# Mutations in a nanobody directed at a Maribellus cyclase

The target was a cyclase from Maribellus, possibly a single domain of it.

Target sequence: MIASFVKHKVDNFEAWKKVYEEFSKVRKEKGVIGASVLQEISDPETVIVVHEFDNLDVASRFFESEELKNAMKNAGVQGQPEIWIGNVKERTPF

Starting nanobody, numbered sequentially along the chain: QVQLQESGGGLVQAGGSLRLSCAASGRTLDVLAYGWFRQAPGKEREFVAAIIVFFGETYDADSVKGRFAISRDNAKNTVYLQMNSLKPEDTAVYYCAAALIARGLSRPEEYDYWGQGTQVTVSS

Predicted complex (target, then binder):
Amino acid sequence: MIASFVKHKVDNFEAWKKVYEEFSKVRKEKGVIGASVLQEISDPETVIVVHEFDNLDVASRFFESEELKNAMKNAGVQGQPEIWIGNVKERTPF
Amino acid sequence: QVQLQESGGGLVQAGGSLRLSCAASGRTLDVLAYGWFRQAPGKEREFVAAIIVFFGETYDADSVKGRFAISRDNAKNTVYLQMNSLKPEDTAVYYCAAALIARGLSRPEEYDYWGQGTQVTVSS
Repeated sequence: MIASFVKHKVDNFEAWKKVYEEFSKVRKEKGVIGASVLQEISDPETVIVVHEFDNLDVASRFFESEELKNAMKNAGVQGQPEIWIGNVKERTPF
Repeated sequence: QVQLQESGGGLVQAGGSLRLSCAASGRTLDVLAYGWFRQAPGKEREFVAAIIVFFGETYDADSVKGRFAISRDNAKNTVYLQMNSLKPEDTAVYYCAAALIARGLSRPEEYDYWGQGTQVTVSS
């Protein structure tokens, strides 16, 4: 299982979150099996999006999709994102 | 481990064009960004362009904006630098670099792997 972390600066958090929520069905169809949205504690216009995928091929197709490109454009994402991807080796629900 | 091999350098007249290639091999699935840097004699290594893997977003240094374009062929694990309207000031050794985390892409210290470099010489 793969988790991606993408940190964005956004124009406005609430506007971004609306577009993100509207994209929920497409995320599921494109193979996102888990998601978390984090807002930086001291900067409300900086978001960190965590997505989980079964494997790297699924993640690659999601990130290269035209649907994602259009959603990010509509969501008001700014500048250069910061990206980290890794294998999920452990999840503890407590 | 990622190995990078640049090619396509050479001598070209001012106003001309050149296309650099960077072949990536080894554990390339972990790479999230590729960059091109250049170094002229007696100068520090200078950012030229970068591409984020998967998203396809590109970033160019102001000095080359509109003249140079970075691109990537995922199927061939190859990164390109198309250089147009070349100037004598573009004369340098050009380096390909790869990063395991996509952040601060204009900073050389954010890149984990480096090629050997290829010489580009622009004559006036």

All structures and binding effects were predicted by evaluating modelled interfaces, and none was measured.

## L29Y+L32W+F54W+A102I

The starting nanobody served as the first parent, the best design so far. In CDR1, its L29 grazed target L56, and L32 lay against the target strand at I83, W84 and I85. F54 in CDR2 touched target S60 and F63, while A102 in CDR3 formed a backbone hydrogen bond with target I83.

Following these mutations, predicted binding was reduced, and the parent was kept. The mutant could not be placed reliably on the target. Every side chain had grown, so crowding was plausible, though no single mutation could be blamed.

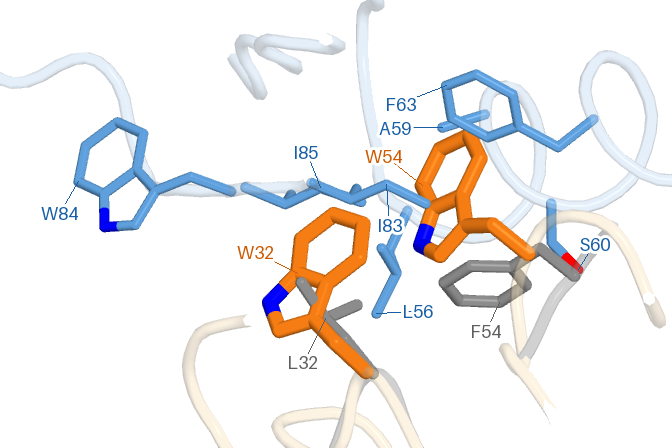
F54W and L32W are overlaid on the parent's pose near target F63, I83 and W84, with old side chains gray, new ones orange and target residues blue. Each close-up shows one of several predicted models, with close polar atoms joined by dashes; a bond that most other predictions lack is treated as absent in the text.

## F54V

Nanobody F54 rested on helical target residues S60 and F63. The predicted interaction suffered with F54V, which was dropped. No dependable pose emerged, but a short, branched valine probably covered less of the helix than the ring had.

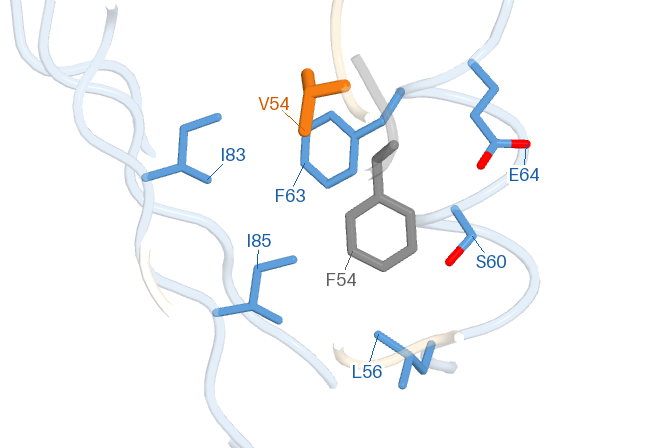
F54V is shown with target S60, F63 and I83.

## I52N+F54Y+F55Y+E57Y

In CDR2, I52 touched target P81 and I83, F54 touched S60 and F63, F55 touched V6, F63 and I83, and E57 only brushed P81. The predicted effect on binding was positive, and this mutant became the parent.

Nanobody Y54 now occupied roughly the former site of F55, among target V6, H8, F63, L68, P81 and I83. Y55 lay against target L68, K69 and M72 and formed a backbone hydrogen bond with F63. N52 hydrogen-bonded to the backbone of target P81, and Y57 to that of G79 and Q80. Framework R72 gained a salt bridge to target E64, which framework N74 also touched, while nanobody L105 lost its hydrogen bond to target Q80. Broader nonpolar burial and new polar pairings probably explained the gain, which belonged to the mutations jointly.

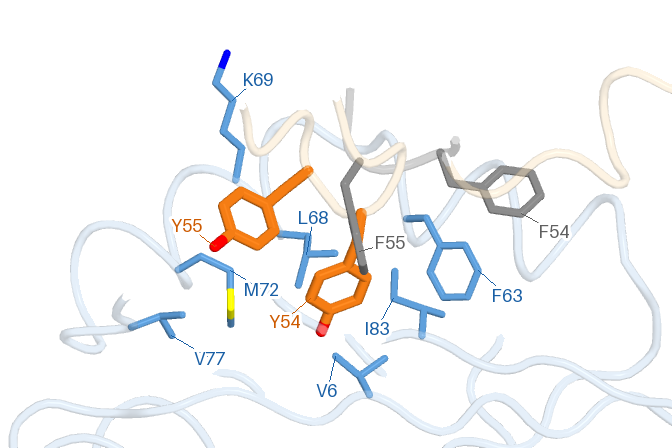
F55Y and F54Y are shown with target V6, F63, L68, K69, M72 and I83.

## L32M+V53I+Y57G+Y59G

Nanobody L32 covered target I83 to I85, V53 skimmed F63 and E64, Y57 lay along the G79 to P81 loop, and Y59 touched Q80. Following these mutations, predicted binding was greatly reduced, and the parent stood. The pose was uncertain. Glycines may have stripped away loop contacts and loosened CDR2, but their effects were not isolated.

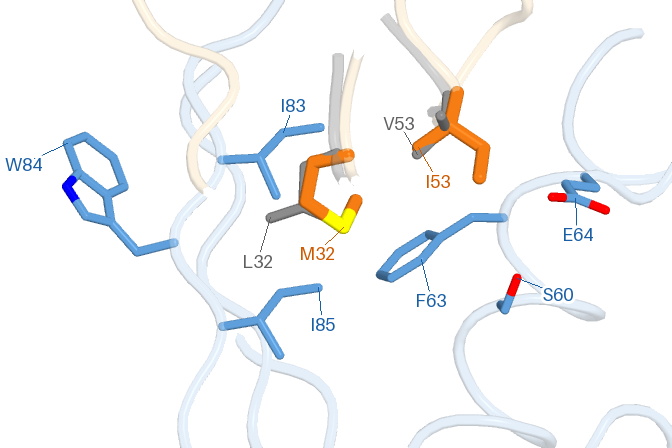
L32M and V53I are shown with target F63, E64 and I83 to I85.

## L29I

L29 of CDR1 rested against helical target L56. The modelled interaction suffered with L29I, so leucine was retained. No trustworthy placement was found. Because these side chains are similarly hydrophobic, branching nearer the backbone may have disturbed the fit.

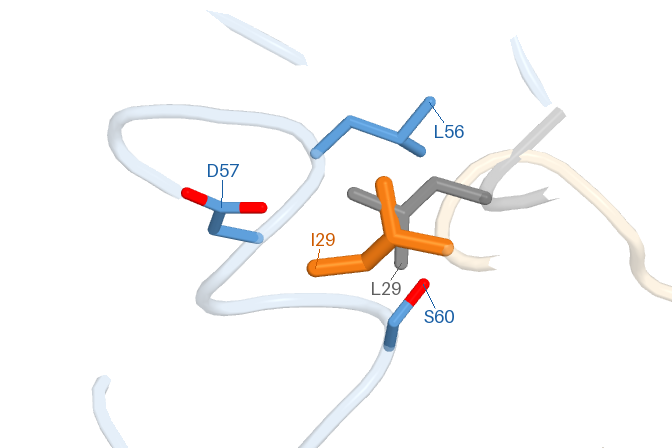
L29I is shown with target L56, D57 and S60.

## V53Y+Y59T+R103T+L105F

Nanobody V53 lightly touched target F63 and E64, Y59 and L105 flanked Q80, and R103 lay against E82. The predicted effect was strongly negative, and the set was discarded. Without a reliable pose, the cause stayed open. Possibilities included added bulk at nanobody 53 or 105 and lost positive charge beside target E82.

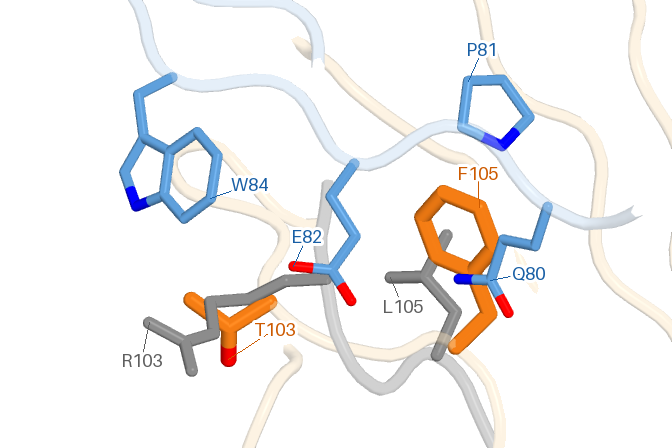
R103T and L105F are overlaid on the parent's pose near target Q80, E82 and W84.

## Y54F

Nanobody Y54 sat in the largely nonpolar pocket formed by target V6, H8, F63, L68, P81 and I83. Following Y54F, computed binding fell sharply, and tyrosine stayed. The mutant had no well-defined pose. Only the hydroxyl had been removed, suggesting that it mattered in this rearranged CDR2, perhaps near target H8, although no hydrogen bond had been seen there.

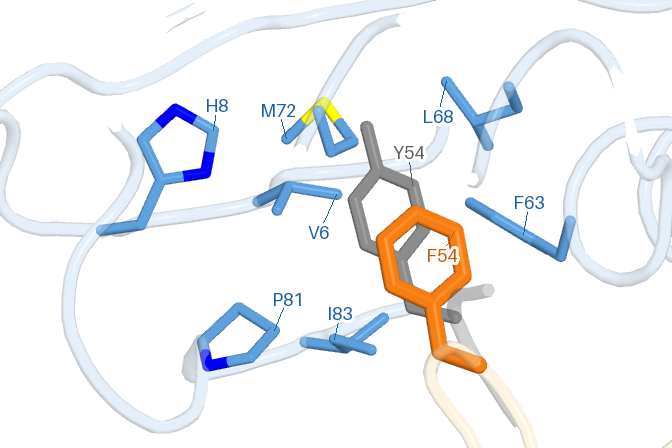
Y54F is shown with target V6, H8, F63, L68 and I83.

## Y55I

Nanobody Y55 lay across helical target L68, K69 and M72, with its backbone bonded to F63. The predicted interaction suffered badly with Y55I, and the parent was unchanged. The complex could not be modelled with confidence. Isoleucine presumably lacked the reach and polar tip that tyrosine offered this surface.

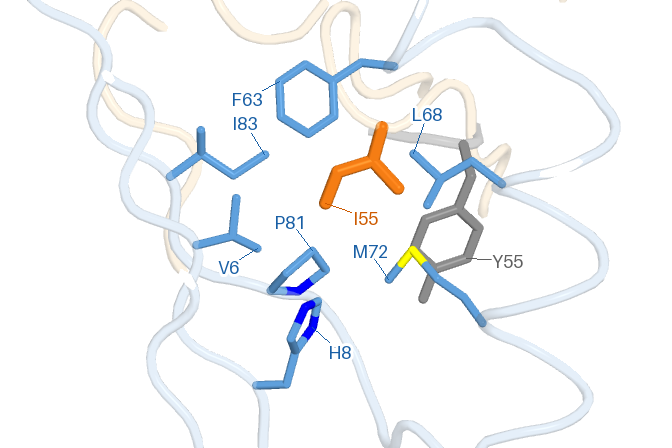
Y55I is shown with target F63, L68 and M72.

## Y54M

The ring of nanobody Y54 lay between the target's strands and helices, touching V6, I83, F63 and L68 among others. The predicted effect of Y54M was strongly negative, and it was set aside. No convincing pose resulted. Flexible methionine offered neither ring nor hydroxyl, so hydrophobicity alone seemed insufficient.

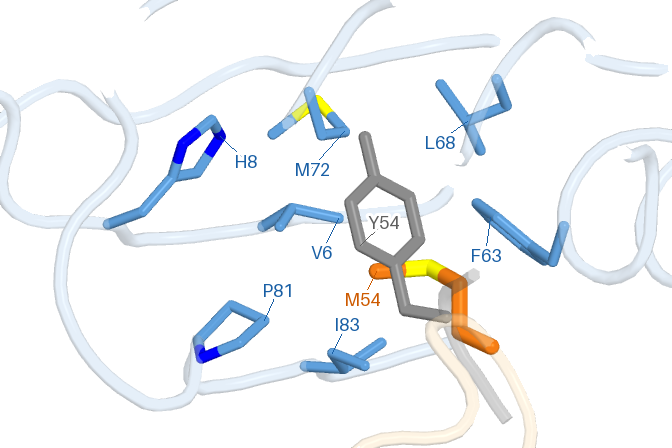
Y54M is shown with target V6, H8, F63 and I83.

## Y55F

The side chain of nanobody Y55 met target L68, K69 and M72. Following Y55F, predicted binding was much weaker, so the parent was retained. The pose was unresolved. As with isoleucine, the hydroxyl was missing, and it may have suited the partly exposed helix. The parent's contacts did not explain the loss, since its hydrogen bond here involved only backbone atoms.

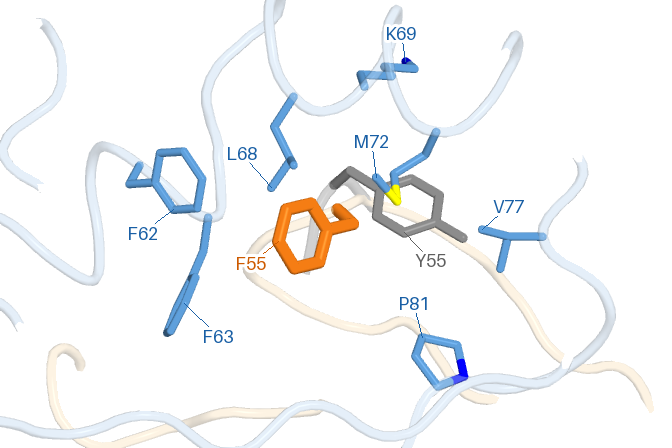
Y55F is overlaid on the parent's pose near target F63, L68, K69 and M72.

## Y54P

Nanobody Y54 reached into the pocket lined by target V6, H8 and F63. The modelled interaction suffered severely with Y54P, which was not kept. No pose could be trusted. Proline probably left the pocket unfilled and may also have distorted the CDR2 backbone.

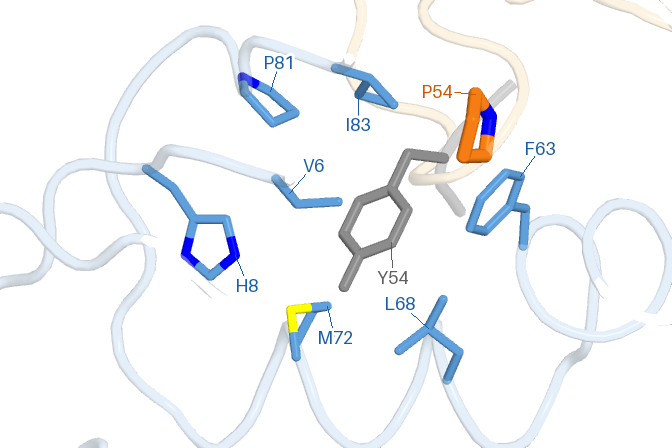
Y54P is shown with target V6, H8, F63 and P81.

## A102H

A102 of CDR3 touched target I83 and paired with its backbone. The computed effect of A102H on binding was strongly negative, and alanine remained. The mutant's placement was uncertain. Such close backbone pairing probably left little room for an imidazole, consistent with the loss in the mutant containing A102I.

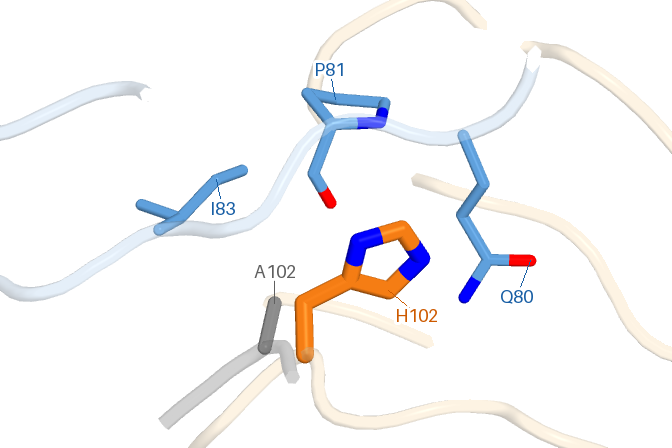
A102H is shown with target Q80, P81 and I83.

## Y57R

Nanobody Y57 lay along target G79, Q80 and P81, hydrogen-bonding to that loop's backbone. Following Y57R, predicted binding was greatly reduced, and the parent held. No reliable complex was obtained. Arginine can donate hydrogen bonds, but its flexible, charged chain probably matched this uncharged stretch less well than a ring.

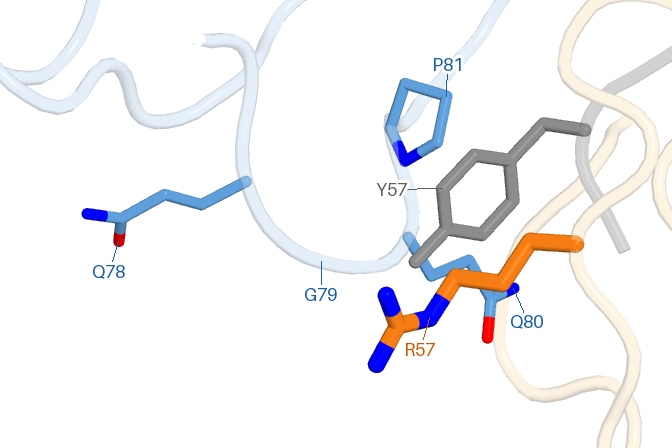
Y57R is shown with target Q78 to P81.

## Y57F

Nanobody Y57 both covered the target loop and bonded to the backbone of G79 and Q80. The predicted interaction suffered with Y57F, though less than with arginine, and tyrosine was kept. The pose was again doubtful, but the comparison suggested that both ring and hydroxyl contributed.

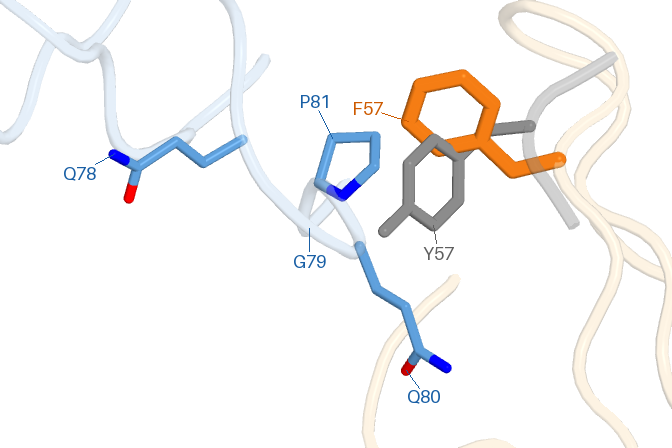
Y57F is shown with target G79, Q80 and P81.

## R27Y+N52H+Y57F+Y59N

R27 in CDR1 had no consistent target contact. Nanobody N52 bonded to the backbone of target P81 and touched I83, Y57 lined G79 to P81, and Y59 met Q80. The predicted effect was strongly negative, leaving the parent in place. No credible pose emerged. The loss exceeded that of Y57F alone, implicating at least one other mutation, possibly N52H through a disrupted hydrogen bond.

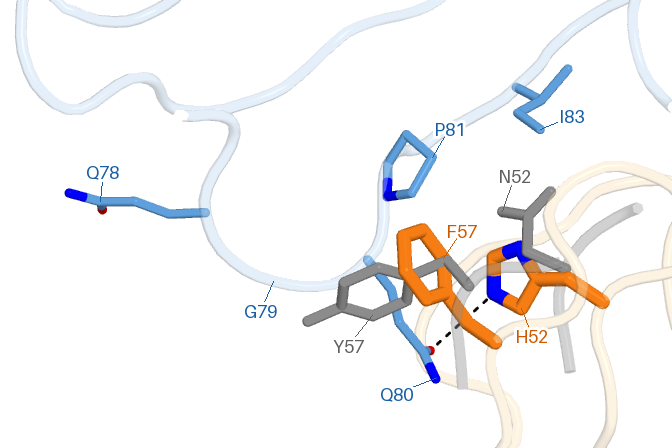
Y57F and N52H are shown with target G79 to P81 and I83.

## R103K

R103 of CDR3 lay against E82 on the target strand. Following R103K, predicted binding was greatly enhanced, and this mutant became the parent. K103 still touched target E82, and neighbouring G104 gained a backbone hydrogen bond to target Q80. No salt bridge was seen. The slimmer lysine may have let CDR3 settle while keeping a positive charge beside the glutamate.

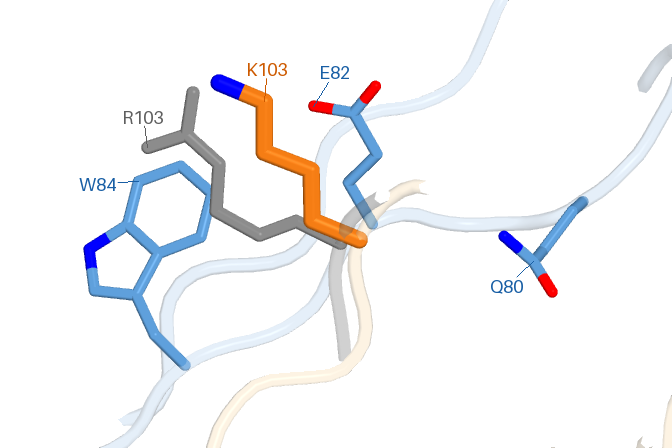
R103K is shown with target Q80, E82 and W84.

## D30V+L32V+Y54I+Y57Q

In the new parent, D30 grazed target L56, L32 covered I83 to I85, Y54 filled its pocket and reached M72, and Y57 lined G79 to P81. The predicted interaction suffered, and these mutations were not carried forward.

Nanobody V30 still grazed target L56, but V32 lost W84, I54 kept only F63 and I83, and Q57 merely brushed G79 and P81. Hydrogen bonds from nanobody N52 and G104 disappeared, as did the contact of L105 with target Q80. The smaller side chains together appeared to have loosened the hold on the pocket and loop.

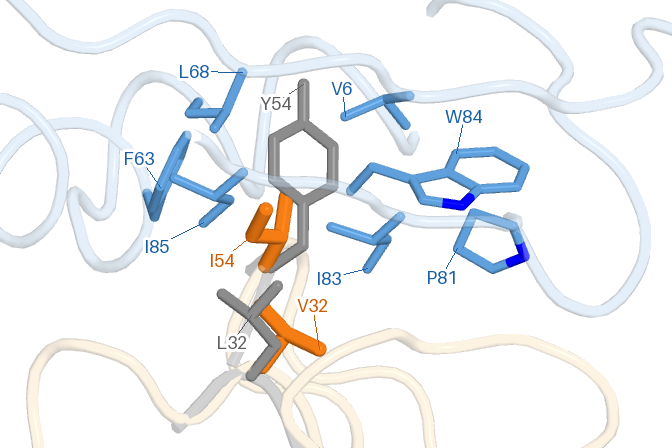
Y54I and L32V are shown with target F63 and I83 to I85.

## Y57G

Nanobody Y57 rested on target G79 to P81 and bonded to the Q80 backbone. The modelled effect of Y57G was strongly negative, and the parent was preserved. No dependable pose was found. Glycine removed both ring and hydroxyl, supporting the inference that this target loop favored a tyrosine.

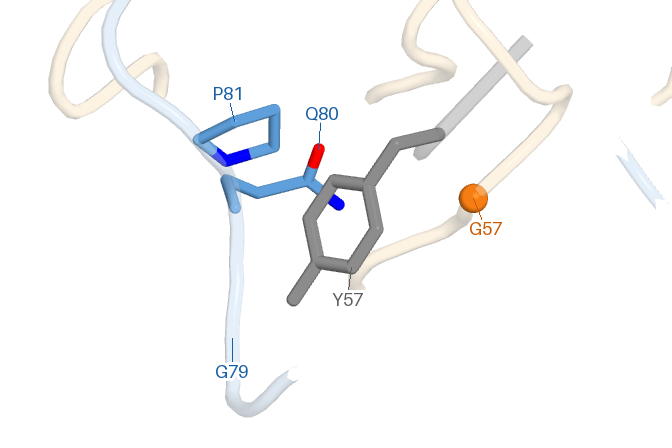
Y57G is shown with target G79, Q80 and P81.

## Y59T

Y59 of CDR2 leaned on target Q80. Following Y59T, predicted binding was enhanced, and the mutation was kept. T59 made only glancing contact with Q80, so the contacts did not explain the gain. Threonine may have eased crowding or suited the nanobody's own strand. The earlier loss in a mutant containing Y59T therefore probably arose from its companion mutations or its different parent.

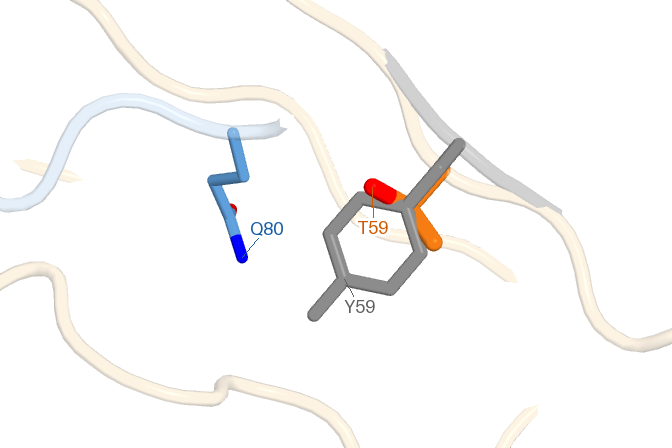
Y59T is shown with target Q80.

## I52N+F54Y+F55Y+E57Y+Y59T+R103K and the target's preferences

This combination was the best design overall, with a confidently modelled interface and predicted binding far better than that of the starting nanobody.

Final sequence: QVQLQESGGGLVQAGGSLRLSCAASGRTLDVLAYGWFRQAPGKEREFVAAINVYYGYTTDADSVKGRFAISRDNAKNTVYLQMNSLKPEDTAVYYCAAALIAKGLSRPEEYDYWGQGTQVTVSS

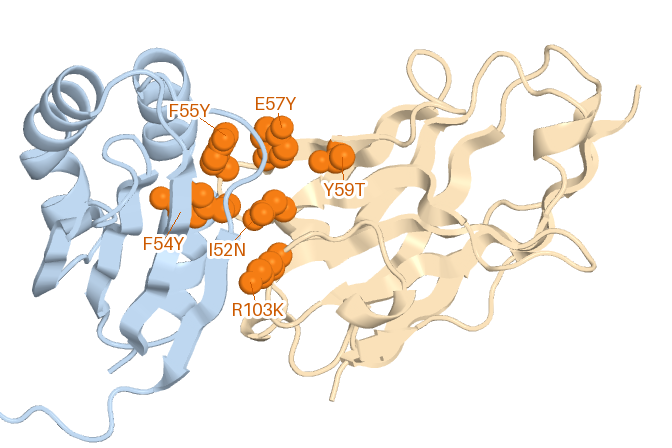
The whole final complex is shown with the target pale blue, the nanobody pale orange and side chains that differ from the start as orange spheres.

The predictions favored an interface centred on CDR2 tyrosines: Y54 in the pocket around target V6, H8, F63 and I83, Y55 across L68, K69 and M72, and Y57 along G79 to P81. Even phenylalanine was a poorer substitute at each, although the final model showed no hydrogen bond from their hydroxyls. Nanobody N52, never tested alone, bonded to the backbone of target P81, and framework R72 paired with target E64.

Along the target's Q80 to I85 stretch, the predictions favored a small A102 paired with I83, lysine over arginine at 103 beside E82, and a backbone bond from G104 to Q80. Nonpolar L32 and I101 covered target W84, and L105 touched Q80. At the margins, leucine was preferred to isoleucine at nanobody 29, and threonine to tyrosine at 59. The changes to avoid, by these predictions, were replacing the tyrosines at 54, 55 or 57, adding bulk at 102, and shrinking several contact residues at once.